# Fitting a nanobody to a bacterial peptidase M15A domain

A site that mixes hydrophobic side chains with charged ones poses a chemical problem: a binder must cover the oily surface without stranding a charge away from water. The target here, a bacterial peptidase M15A C-terminal domain-containing protein, presents such a mixture across its helices and loops.

Target sequence: MLQVKIENFSKTEIACKCCGKINVSDKGLICLQAFRYYLNNKFKKNIRLNIESACRCIKHNKEEGGEKLSRHECETKKSDAFDLTSSDIDYRTIYQEAVACKLFSTVIRYDKKHFVHVDTRPRGNYGIEAWGWNK

Starting nanobody: QVQLVESGGGLVQAGGSLRLSCAASGSISSFLIMGWYRQAPGKQRELVAAILGNGSIYYADSVKGRFTLSRDNAKNTVYLQMNSLKPEDTAVYYCNVDRGGEYWGQGTQVTVSS

Computed backbone of the complex, before any changes:
Amino acid sequence: MLQVKIENFSKTEIACKCCGKINVSDKGLICLQAFRYYLNNKFKKNIRLNIESACRCIKHNKEEGGEKLSRHECETKKSDAFDLTSSDIDYRTIYQEAVACKLFSTVIRYDKKHFVHVDTRPRGNYGIEAWGWNK
Amino acid sequence: QVQLVESGGGLVQAGGSLRLSCAASGSISSFLIMGWYRQAPGKQRELVAAILGNGSIYYADSVKGRFTLSRDNAKNTVYLQMNSLKPEDTAVYYCNVDRGGEYWGQGTQVTVSS
């Protein structure tokens, strides 16, 4: 199948933290890589993104308090979700740019935990949904 | 808001070549992703190749070394050169772009006979 070359992200960043499973959609990875390049072009420098969470097996998803239909869940389907931080830009800037570039259909800003969730879930006619979450 | 016109599909014998084209109704320099997906009967649509706004190109393992993706910004067109075609490459090929939402072409049939 497609092997997306991951230039700025390691397999360990993408893998489930409990079991090492990697089952990620090609579209999710392509969109994440495109977002990385979008940021570099926008800020005219290398912007590091950290993946705090991507794949979660059913056990790990439960331990993280994730919903059964979480886009992070990768045991029964391909995950297309990434929780992002950066050492170079603030999480609010990640949120603003993820919304602006329109690569992701869902963008959630976590205002207590200081990260941004992105995913590429199908939206049909609803377009991009983005919001802040006081968690 | 973005129209995509695919062309270049057809019937070809195994080992042959085809060149697919996807012309966009607007400038492709603003697209973040352009690429090709394919769907064989009874199968899910799969990514074949994608080019990102910075020029980076990704290929599916099954086509790497045989297919070449390129773009011509002046013509707002993305090309997929398909060489050494195999019967398993038979599918409807769809152009796809991502710029403020997903846009898809109507598809072009590629049939590779043994």

All structures and outcomes described here are predicted by a model, not measured in experiments. Residues are numbered sequentially along each chain, without an antibody numbering scheme. Each design makes replacements in the baseline, the best nanobody so far, and is compared with it.

## Design 1: N54V and G100R

In the nanobody's binding loops, Asn54 (CDR2) rests against target Tyr37, and Gly100 (CDR3) grazes target Lys102. Computed binding goes down sharply, and no reliable complex emerges. Arginine may be repelled by the lysine, but its effect cannot be separated from valine's.

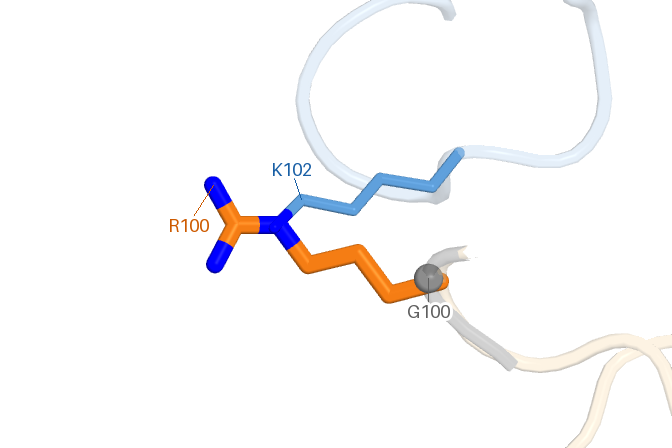
G100R overlaid on the earlier pose near target Lys102, with the old side chain gray, the new one orange and target residues blue. Throughout, dashed lines are the polar contacts of just the one model drawn; a bond that most other predictions lack is treated as absent in the text.

## Design 2: L32M, N54M and Y59M

Leu32 in CDR1 contacts target Cys101 and Leu103, Asn54 meets target Tyr37, and Tyr59 in CDR2 has no steady partner. This design is predicted to bind far worse. Its placement is uncertain, so contacts cannot show which flexible methionine is costly.

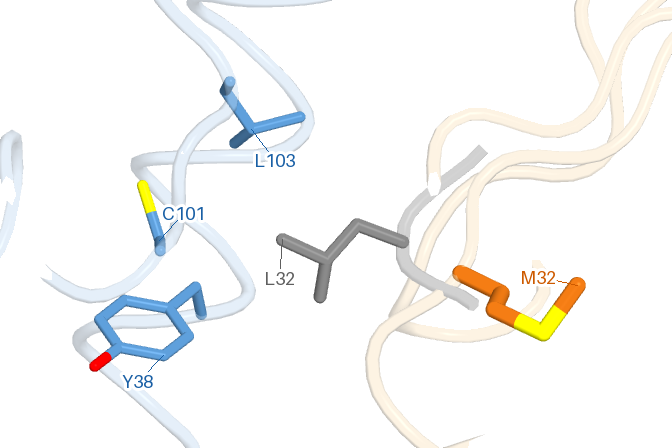
L32M overlaid on the earlier pose, with target Tyr38, Cys101 and Leu103.

## Design 3: L32G and D98F

Leu32 lies against target Cys101 and Leu103, while Asp98 in CDR3 brushes target Cys31, Lys102 and Leu103. Computed binding goes down, with no dependable pose. Glycine removes a hydrophobic side chain, a loss that the added ring may be unable to offset.

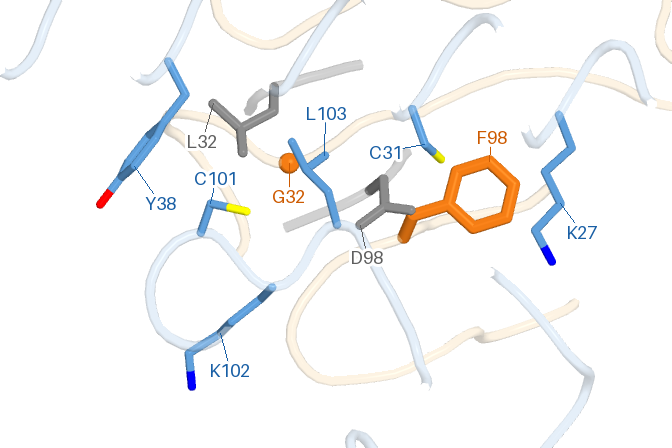
D98F and L32G, with target Lys27, Cys31, Tyr38 and Leu103.

## Design 4: L52K, N54R and G100A

Leu52 in CDR2 covers the target's helical Ile30, Gln33, Ala34 and Tyr37. Asn54 shares that tyrosine, and Gly100 skims target Lys102. The prediction is much worse binding and no settled orientation. Placing two positive charges against a largely nonpolar surface is a plausible cause.

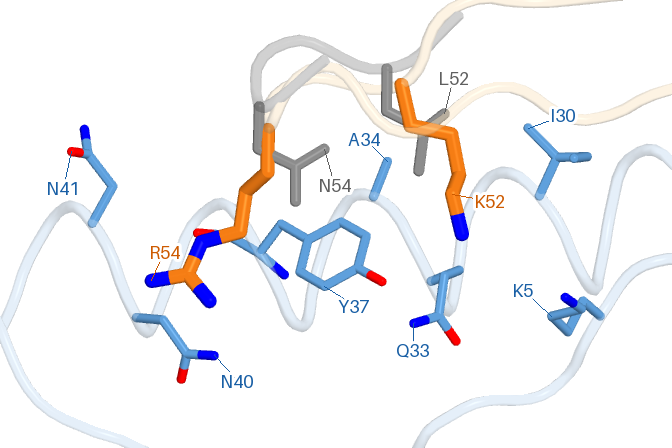
L52K and N54R overlaid on the earlier pose, with target Ile30, Gln33, Ala34 and Tyr37.

## Design 5: L52N and E102K

Leu52 sits on that same helix, and Glu102 in CDR3 forms a salt bridge with target Lys27. Computed binding goes down steeply, leaving the new contacts unresolved. Asparagine probably covers the helix poorly, and the charge reversal could turn attraction into repulsion.

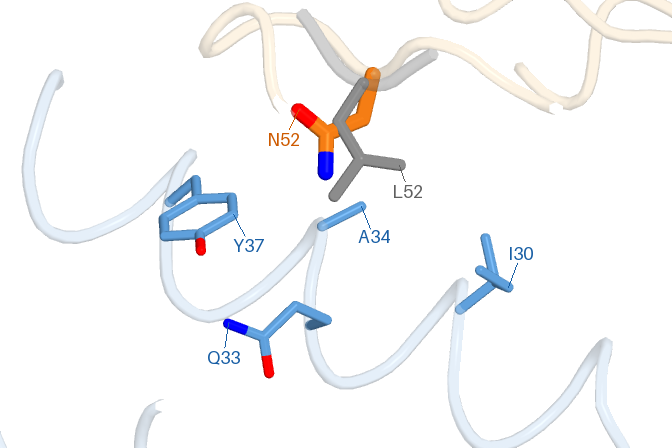
L52N overlaid on the earlier pose, with target Ile30, Gln33, Ala34 and Tyr37.

## Design 6: S56F and E102Y

Ser56 in CDR2 lightly touches target Tyr37, while Glu102 pairs with target Lys27. The nanobody is predicted to bind far worse and cannot be placed reliably. Neutral tyrosine cannot keep the salt bridge, although phenylalanine's bulk may also matter.

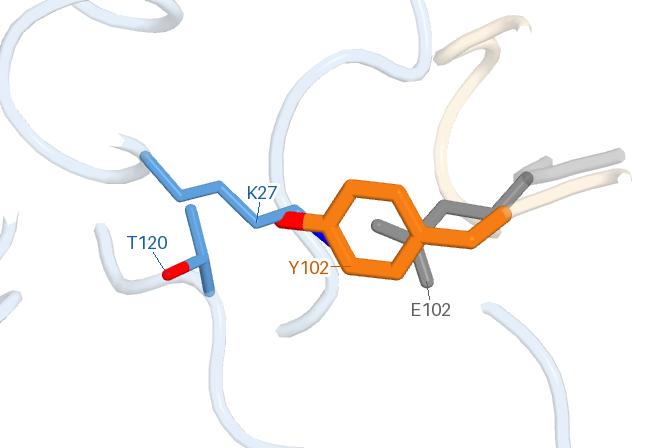
E102Y overlaid on the earlier pose, with target Lys27 and Thr120.

## Design 7: S56K

Ser56 makes only glancing contact with target Tyr37. With lysine there, computed binding goes up, and S56K enters the baseline. Lys56 forms a salt bridge with target Glu7, so the gain likely comes from a long, positive side chain reaching a charge that serine leaves unused.

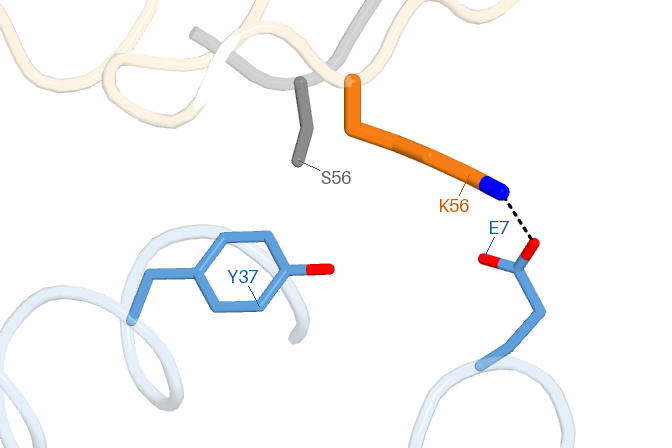
S56K, with target Glu7 and Tyr37.

## Design 8: L32D

In the new baseline, Leu32 nestles against target Tyr38 and Leu103. This single replacement sends computed binding far down, and no credible pose remains. Aspartate gives up its surrounding water reluctantly, which probably makes it a poor partner for these hydrophobic side chains.

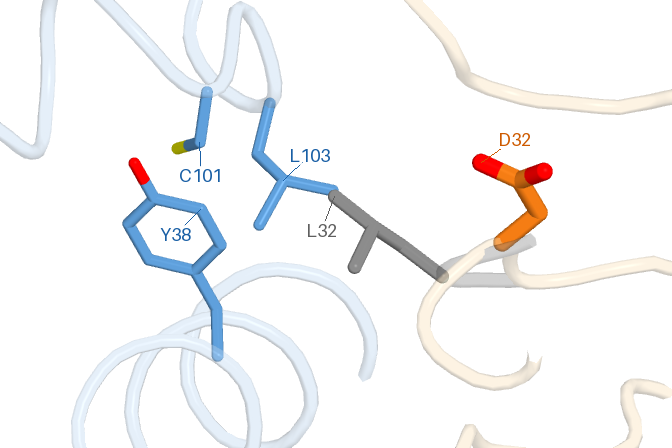
L32D overlaid on the earlier pose, with target Tyr38, Cys101 and Leu103.

## Design 9: L52I and G100M

Leu52 contacts target Gln33, Ala34 and Tyr37, while Gly100 just reaches target Cys101 and Lys102. The design is predicted to bind better, and both replacements are carried forward.

Ile52 keeps target Gln33 and Ala34, and the nanobody's Leu32 picks up target Tyr37. Met100 now lies against target Cys101. Either reshaped packing on the helix or added contact with the loop could explain the gain.

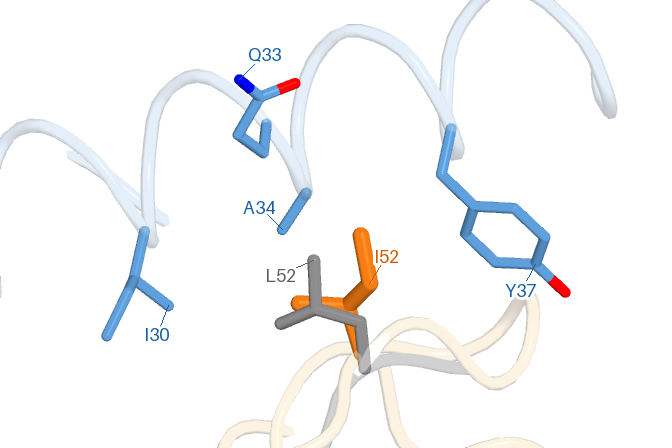
L52I, with target Ile30, Gln33, Ala34 and Tyr37.

## Design 10: N54M, Y59L and E102Y

Asn54 touches target Tyr37, Tyr59 lacks a lasting contact, and Glu102 bridges to target Lys27. Computed binding goes down greatly, and the nanobody shifts. Neither Met54 nor Leu59 holds the target, while Tyr102 merely skims target Lys27 and other residues, including Arg121 and Arg123. The lost salt bridge is one likely contributor.

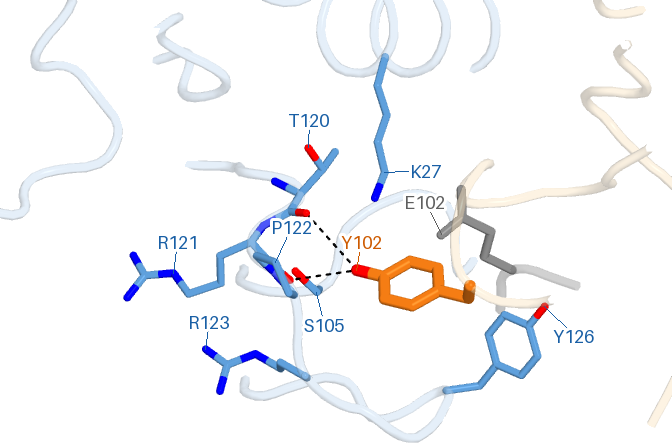
E102Y, with the old binder overlaid on the new pose near target Lys27, Arg121 and Arg123.

## Design 11: G53L, Y58N and G101F

In CDR2, Gly53 grazes target Tyr37, and Tyr58 lies across target Ile30 and Gln33. Gly101 in CDR3 brushes target Lys102. Predicted binding is far worse, with no trustworthy pose. Removing the tyrosine ring may cost packing, and enlarging two glycines may strain the loops.

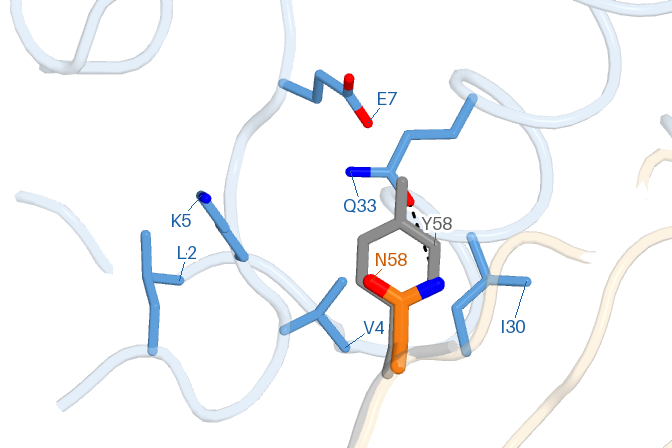
Y58N, with target Val4, Ile30 and Gln33.

## Design 12: D98F

Asp98 rests on target Leu103 in the current baseline. With phenylalanine as the only change, computed binding goes down sharply.

Phe98 reaches target Lys27 and Leu103, but the pose moves. Although some contacts form elsewhere, Leu32 loses target Tyr37 and Leu103, and framework Leu47 loses target Asp26. In this setting, the ring seems to find room at the expense of existing packing.

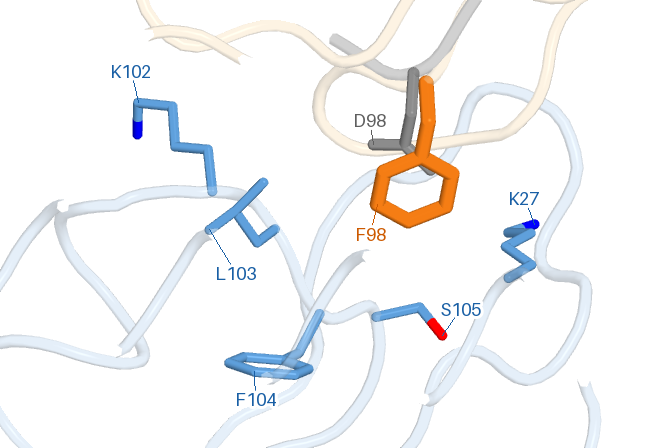
D98F, with the old binder overlaid on the new pose near target Lys27, Lys102 and Leu103.

## Design 13: A50I, G53V and D98F

Ala50 in CDR2 contacts target Ile30, Gly53 skims target Tyr37, and Asp98 meets target Leu103. The combination is predicted to bind much worse.

Each new residue keeps its predecessor's partner, and Phe98 adds target Cys31. However, Leu32, Leu47 and Tyr58 lose target Tyr37, Asp26 and Ile30, respectively. The extra bulk may hold other parts of the nanobody away.

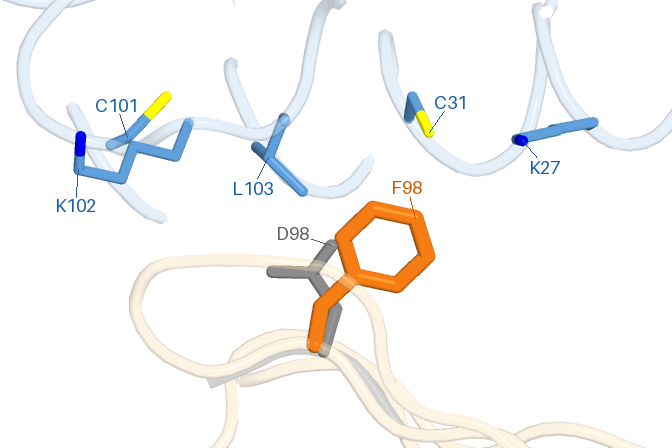
D98F, with target Lys27, Cys31 and Leu103.

## Design 14: N54D, K56R and D98Y

Asn54 touches target Tyr37, Lys56 pairs with target Glu7, and Asp98 contacts target Leu103. Computed binding is essentially unchanged, so the baseline stays.

Asp54 retains the tyrosine contact, and Arg56 preserves the salt bridge. Tyr98 hydrogen-bonds to target Lys27 and lies against target Cys31 and Leu103, while Tyr58 trades target Gln33 for Lys5. The replacements may each be neutral, or their effects may cancel.

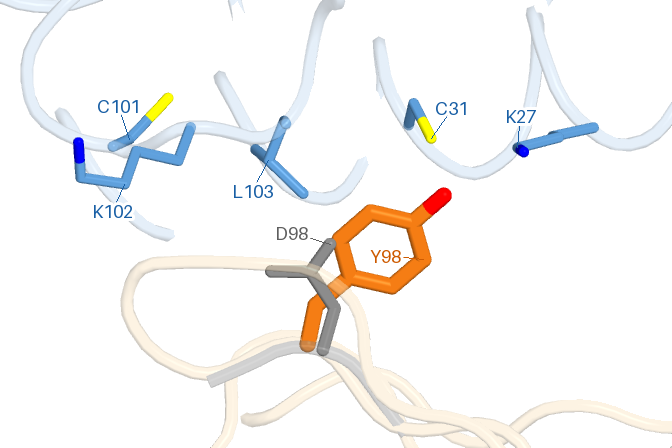
D98Y, with target Lys27, Cys31 and Leu103.

## Design 15: M34L, D98F and M100N

Met34 in CDR1 has no steady target contact, Asp98 meets target Leu103, and Met100 touches target Cys101. Computed binding goes up, and all three replacements join the baseline.

Phe98 fits against target Lys27, Cys31 and Leu103, and Asn100 hydrogen-bonds to target Lys102, although Tyr58 loses target Gln33. Leu34 stays off the interface. Since D98F alone is strongly unfavorable, its companions evidently matter. The smaller Asn100 may make room for the ring, or Leu34 may adjust the loops from within, but neither is tested separately.

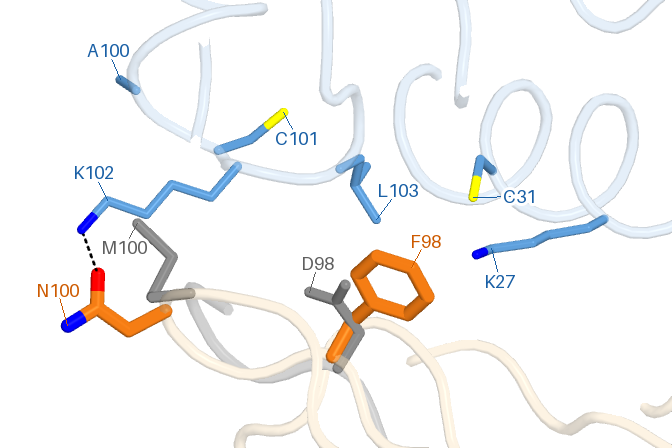
D98F and M100N, with target Lys27, Cys31, Lys102 and Leu103.

## What this target wants from a binder

Design 15 is the best overall and is predicted to bind far better than the starting nanobody, with a confidently modelled interface. It carries M34L, L52I, S56K, D98F and G100N.

Final sequence: QVQLVESGGGLVQAGGSLRLSCAASGSISSFLILGWYRQAPGKQRELVAAIIGNGKIYYADSVKGRFTLSRDNAKNTVYLQMNSLKPEDTAVYYCNVFRNGEYWGQGTQVTVSS

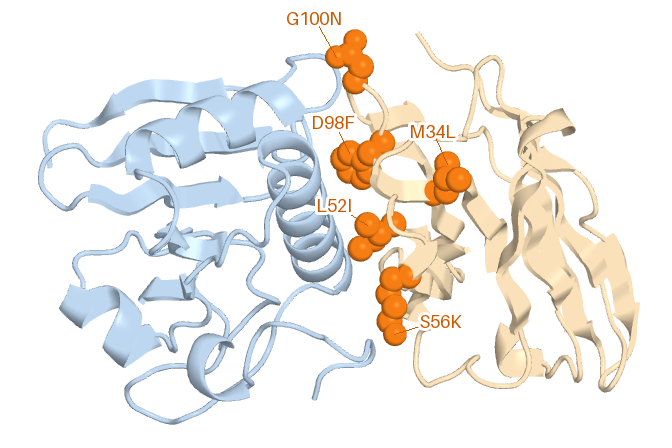
The final complex, with the target pale blue, the nanobody pale orange and side chains that differ from the start as orange spheres.

The predictions favor a hydrophobic center. Nanobody Leu32, Ile33, Leu47, Ile52 and Tyr58 together cover target Ile30, Cys31, Ala34, Tyr37, Tyr38 and Leu103. Aliphatic side chains suit binder positions 32 and 52, while position 54 appears to accept small polar ones, asparagine or aspartate.

Around that center, the predictions favor complementary polar groups: a positive residue at 56 for target Glu7, glutamate at 102 for target Lys27 and, in the final combination, asparagine at 100 for target Lys102. Framework Asp61 adds a backbone hydrogen bond to target Gln3, and the nanobody's own Tyr37 rests against target Lys27.

The predictions argue against aspartate at binder position 32 and, less directly because those replacements come in groups, against polar residues at 52 or giving up Glu102. An aromatic ring at 98 is favored only with compatible changes elsewhere, so added bulk should be judged by the contacts it displaces as well as those it makes.